Changing a Minibinder Against a DUF1416 Domain

The surface we are looking at is a set of strands and their neighbouring loops, where hydrophobic side chains lie among charged ones. It belongs to a DUF1416 domain-containing protein from Actinomycetota, and a helical minibinder of 92 residues covers it.

Here is the target: MAKEDAPSISGTVIRDGQPAGSVYVRLVGPSGEFVAEEYTQDDGVFSFHVAAGTWMIEARAAGAETAKQAVEVSSGEKTITVELQPA

And here is the starting binder: NIEESLSTIEIRKIISKVMLDVNYYVRSYEQKGDDLDDDEVLELLLKLSKDLNFLGFLFEKFRDNPDLEDFRRKYEREMIKFKKIKIKARKR

Here is the predicted structure of the unmutated complex.
């Protein structure tokens, strides 16, 4: 069970049309449980290796509405874009 | 403000990486359980034990940091699952 072969969810957080740094991106499991969190750099990039299933990505930053996006993952890398809106 | 303690940010980053691994191994066992051979189960249990012991050490070391409570609750849930996996593995 090599971790590097795990499915993954990756993406970029966008704010005002640009990659957003200093965003807390949380991975939430199928039962609503918190799993993991990343804090984006200026490139806005995040990545989580996961088991197959349905996951929720929640992005939180100062001055923005929390963004929530469901992601289904079966195999390989699932790439998404998360757009923040002003609060 | 994003300036609440960079040391807390770094602690959370370390915990999150380990917790993501724990979640992956627990979920893998839940999905594949009976299809895993004994060597695979043993390896999974050893990796889980190592990671959970390390997390336990970190939560004790930083017990006064309230910004880790979300991870502490996740850790407690994963410990329950780990104990169940150990019981099932003993019956193999």
């Amino acid at each position: 069970m090599a971790k590097e072969d795990a499915p993954s969810i990756s993406g970029t957080v966008i704010r005002d049309g640009q990659p957003a740094g200093s965003v807390y991106v949380r991975l939430v499991g199928p039962s609503g449980e918190f799993v993991a969190e990343e804090y984006t750099q200026d490139d806005g990039v995040f990545s989580f290796h996961v088991a197959a299933g349905t996951w929720m990505i929640e992005a939180r930053a100062a001055g923005a509405e929390t963004a929530k996006q469901a992601v289904e993952v079966s195999s390989g890398e699932k790439t998404i874009t998360v757009e923040l809106q002003p609060a | 403000n994003i300036e609440e303690s960079l040391s807390t940010i770094e602690i959370r980053k370390i915990i999150s990486k380990v917790m993501l691994d724990v979640n992956y191994y627990v979920r893998s066992y839940e999905q594949k359980g009976d299809d895993l051979d004994d060597d695979e189960v043993l390896e999974l249990l050893l990796k889980l034990s190592k990671d959970l012991n390390f997390l336990g050490f970190l939560f004790e070391k930083f017990r006064d940091n309230p910004d880790l409570e979300d991870f502490r609750r996740k850790y407690e849930r994963e410990m329950i699952k780990f104990k169940k996996i150990k019981i099932k593995a003993r019956k193999r």

All structures and effects come from a prediction model, and real binding may differ.

The binder's first helix lays L20 against the target's A36, F48 and H49, while its third helix rests on the target's F34 and V35. We mutate the binder and compare each variant with the incumbent, the best design so far.

We begin with E4->I, and the predicted effect on binding is neutral. Neither side chain holds on to the target from this loop position. A salt bridge appears between binder K74 and target E33, but the starting design stays.

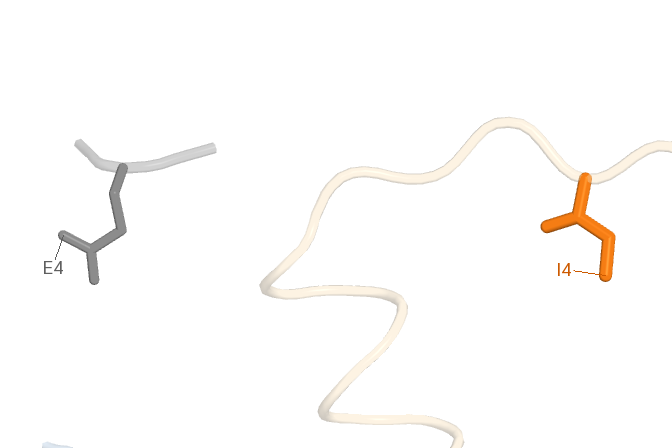
E4->I, with the old binder laid onto the new pose, shows the old side chain in gray and the new in orange; target residues, blue in these close-ups, are too distant to appear. These views use one predicted model apiece and draw its polar contacts as dashes; the text counts only contacts that most of the models share.

For L20->Y/K74->N, the predicted verdict is a severely impaired binder. Binder L20 had nestled against target A36, F48 and H49, and binder K74 against target F34 and V35. Now the model cannot place the binder reliably. Tyrosine may be too bulky, but this pair cannot separate the two mutations.

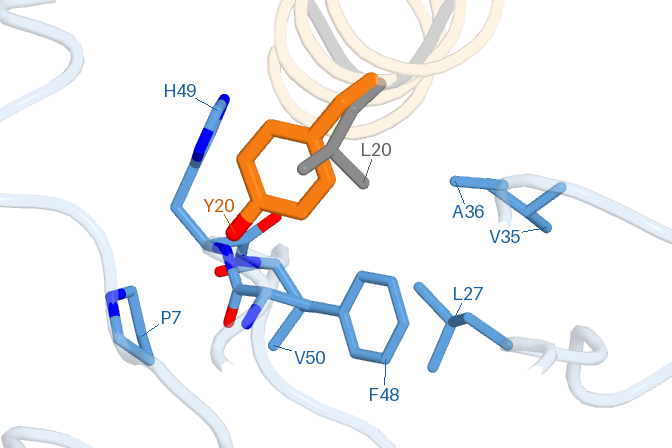
L20->Y, laid onto the earlier pose, near target A36, F48 and H49.

Upon I9->L, the complex is expected to form more readily. Isoleucine only grazes the target's Y24, whereas leucine settles against that ring and the target's Y39. Moving the branch farther from the backbone probably improves the reach toward these aromatics. This becomes the incumbent.

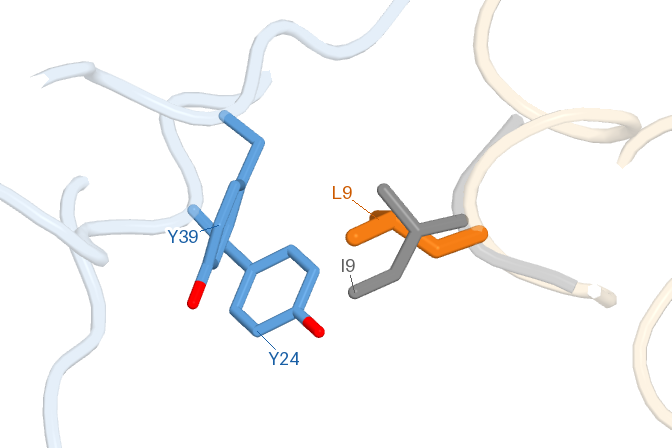
I9->L beside target Y24 and Y39.

With L36->F, the binder is predicted to bind less strongly. Both loop side chains touch the target's M1, but binder S28 loses its own contact with that methionine. The larger ring may displace the target's terminus, and we keep leucine.

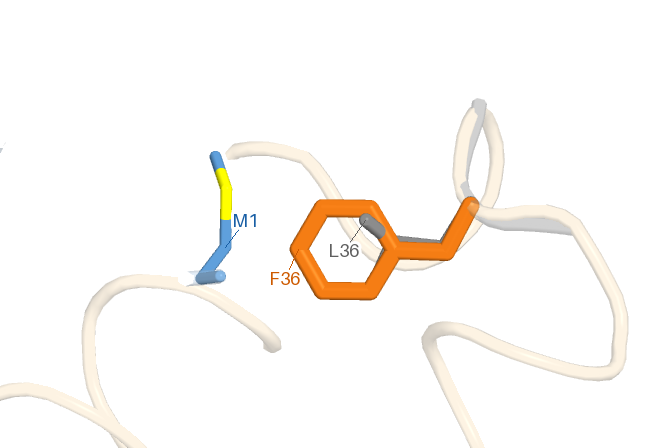
L36->F beside target M1.

The computed call on L20->N is strongly unfavorable. Leucine's contacts with target A36, F48 and H49 give way to a complex with no dependable arrangement. A polar amide is presumably a poor cover for this largely hydrophobic patch.

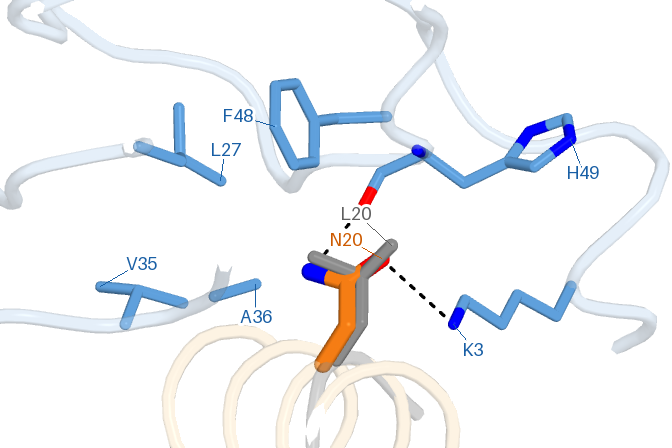
L20->N with target A36, F48 and H49 nearby.

For N23->D/N53->G, the prediction is an improved binder. Aspartate lies against target V35, as asparagine did, and brings its negative charge near target E33. Position 53, in the second helix, has no lasting target contact either way, and binder Y24 lets go of target H49. These contacts do not explain the gain, and neither mutation can claim it alone. Both carry forward.

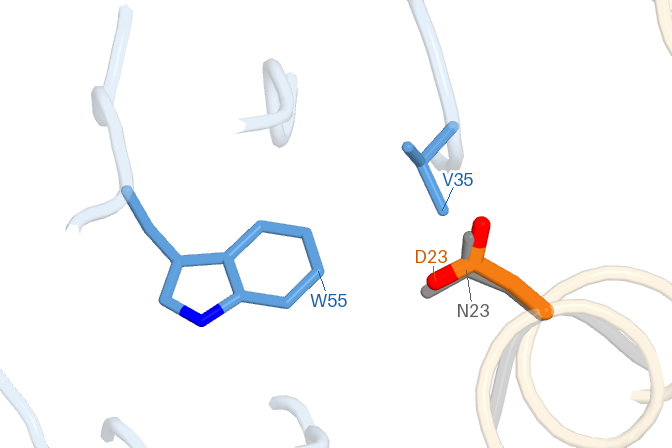
N23->D beside target V35 and W55.

Upon R77->K, the complex is predicted to form about as readily. In this incumbent, the third-helix arginine only brushes target F34, so little is lost when lysine makes no stable contact. Arginine stays.

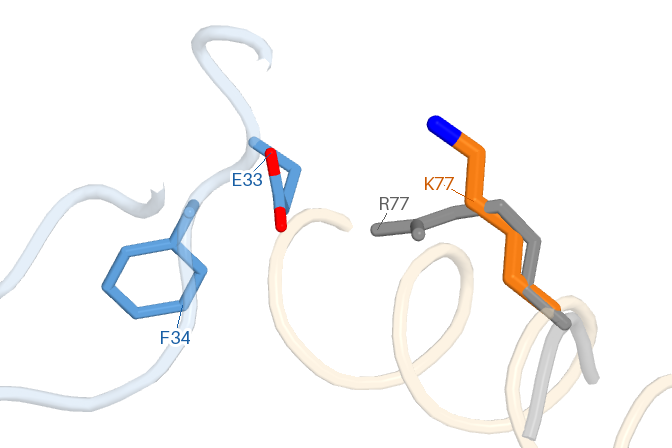
R77->K near target E33 and F34.

With R27->S/S28->V, we expect much weaker binding. Binder R27 forms a salt bridge with target E33 and lies along target A51 and W55, while serine scarcely reaches A51. Next door, valine has less contact with target M1 than serine had. New contacts, including a salt bridge from binder K81 to target E33, do not compensate. Losing arginine is the likelier cause, though it is not isolated.

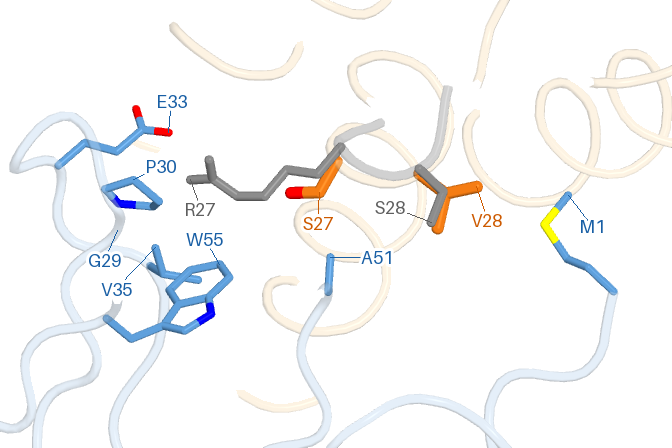
R27->S/S28->V with target M1, E33, A51 and W55.

The predicted effect of Y24->Q, on the binder, is strongly unfavorable. Tyrosine spans target K3, A6, V50 and A51. Glutamine keeps V50 and makes a hydrogen bond to the backbone of A51, but binder D21 loses its salt bridge to target K3, and binder R27 leaves A51. The broad ring seems to support its neighbours in a way that the hydrogen bond cannot replace.

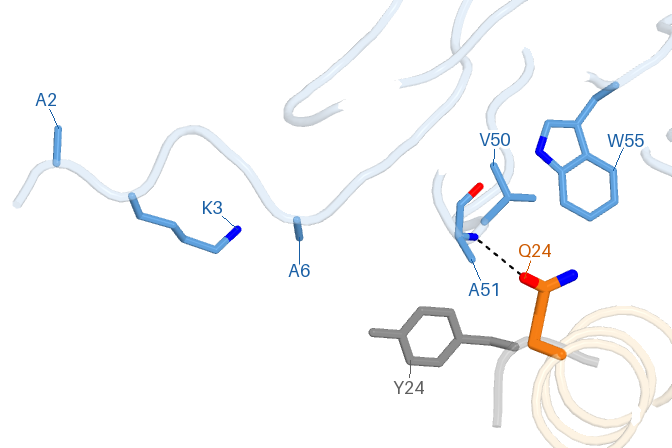
Y24->Q among target K3, A6, V50 and A51.

For L6->A, the modelled verdict is an equivalent binder. This loop position has no persistent target contact with either residue. Binder F71 picks up target A36, but the incumbent stands.

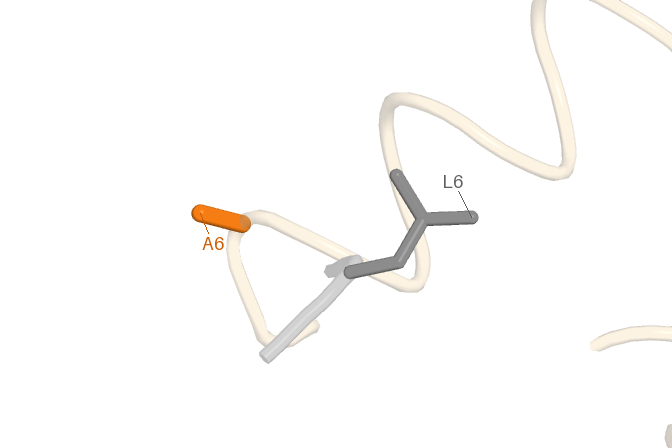
L6->A, with the old binder laid onto the new pose and no target residue near enough to draw.

Upon L42->A, the complex is expected to form about as readily. Neither side chain engages the target from this spot in the second helix, which probably explains the indifference. We retain leucine.

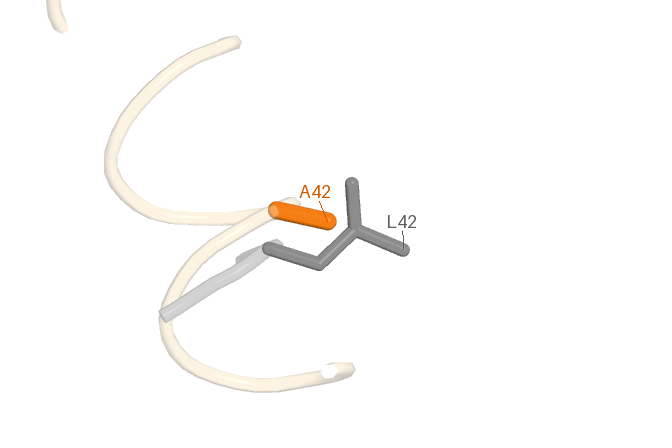
L42->A, with no target residue close enough to show.

With K74->A, the binder is predicted to bind much more strongly. Lysine leans on target V35, and alanine only skims target F34. But look at the neighbours: binder F71 gains target A36, and binder R77 now rests on target E33 and makes a hydrogen bond to the backbone of F34. Removing the long lysine apparently lets the third helix seat better. This is our new incumbent.

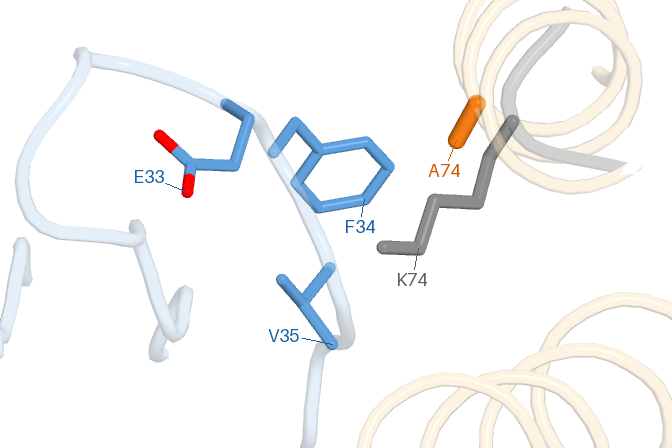
K74->A beside target E33, F34 and V35.

The computed call on D23->T is unfavorable. Both residues touch target V35, and binder A74 even gains contact with target F34, so the contacts leave the loss unexplained. Aspartate stays.

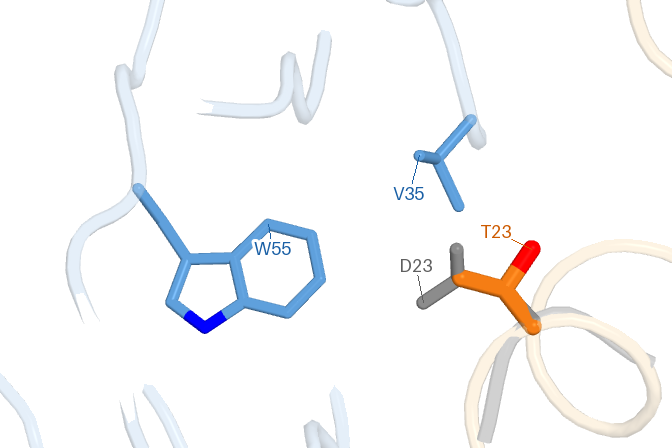
D23->T beside target V35 and W55.

For L20->F, the predicted verdict is a severely impaired binder. Where leucine fitted against target A36, F48 and H49, phenylalanine leaves the binder without a credible placement. Taken with tyrosine and asparagine, this suggests that the site needs both hydrophobicity and something like leucine's size.

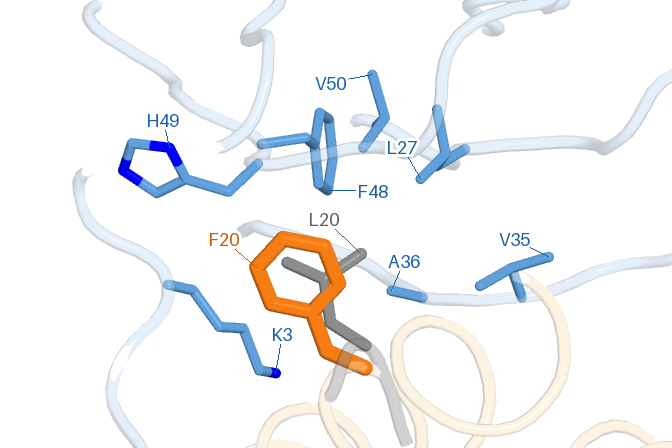
L20->F with target A36, F48 and H49 nearby.

Upon R12->L/R77->V, the complex is expected to form far less readily. Binder R12, although near the like charge of target R26, has a salt bridge to target E37; leucine offers only packing against target Y24 and E37. Valine gives up arginine's hold on target E33 and the F34 backbone. Other contacts shuffle, with binder L20 leaving target H49 and binder Y24 leaving target V50. Either mutation, or both, could be responsible.

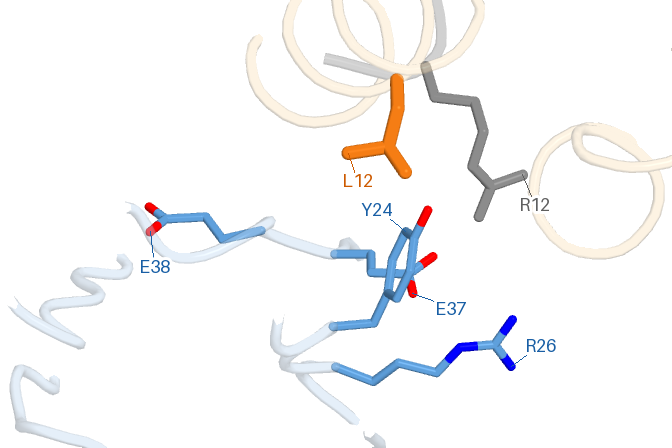
R12->L among target Y24, R26 and E37.

With D23->S/R77->I, predicted binding is much weaker. Aspartate sat against target V35, whereas serine hardly reaches V35 or W55. Isoleucine, like valine, loses arginine's contacts with target E33 and the F34 backbone. That shared loss suggests R77 matters once position 74 is alanine, although both variants carry another mutation.

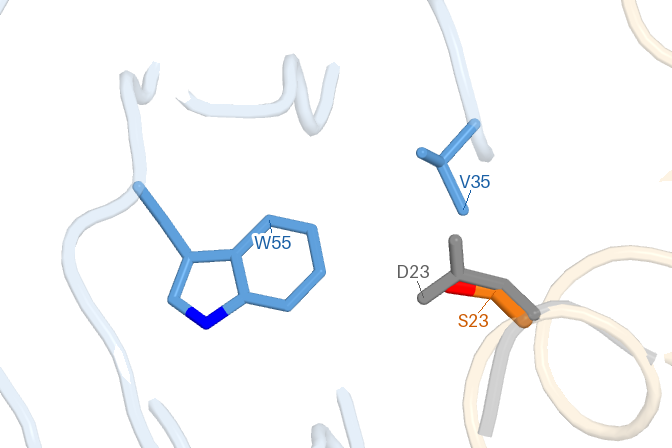
D23->S near target V35 and W55.

The modelled effect of L9->A/Y24->D is strongly unfavorable. The binder gives up the leucine that met target Y39 and the ring that covered target K3, A6, V50 and A51, and no trustworthy complex emerges. Stripping hydrophobic surface from two parts of the first helix is a plausible cause, but we cannot divide the blame.

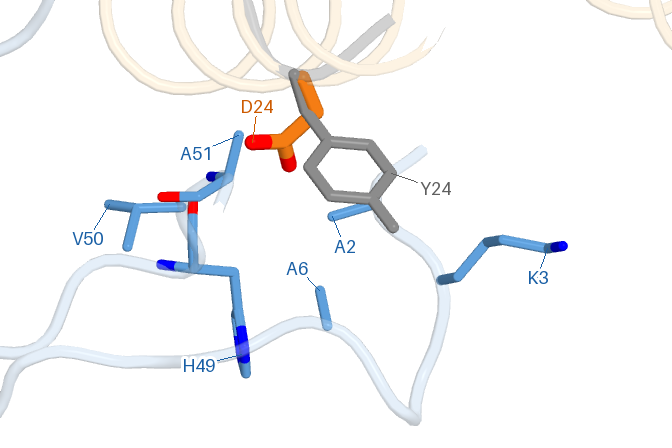
Y24->D, laid onto the earlier pose, near target K3, A6, V50 and A51.

The best design overall is therefore I9->L/N23->D/N53->G/K74->A. It is predicted to bind far better than the start, and the model is confident in its interface.

Here is its sequence: NIEESLSTLEIRKIISKVMLDVDYYVRSYEQKGDDLDDDEVLELLLKLSKDLGFLGFLFEKFRDNPDLEDFRRAYEREMIKFKKIKIKARKR

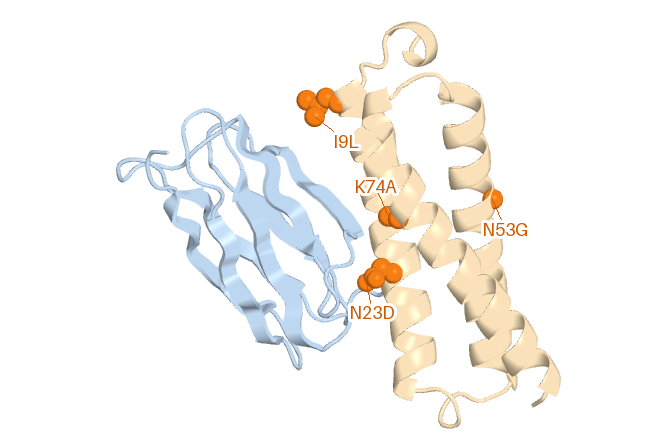
The final complex, with the target in pale blue, the binder in pale orange and the side chains that differ from the start as orange spheres.

So what does this target want? Along the binder's first helix, the predictions favor leucine at 9 against target Y39, leucine at 20 against target A36, F48 and H49, and tyrosine at 24 across target K3, A6, V50 and A51. They prefer aspartate to threonine at 23, for unclear reasons. On the third helix, they favor a small alanine at 74, which seems to leave room for binder F71 on target F34 and A36.

The favored design also keeps arginines at 12 and 27, paired with target E37 and E33, and at 77, reaching the target's F34 backbone, though the evidence for all three comes from paired mutations. The predictions argue against aromatic or polar replacements at 20, losing the ring at 24, phenylalanine at 36, and trading those arginines for short, uncharged side chains.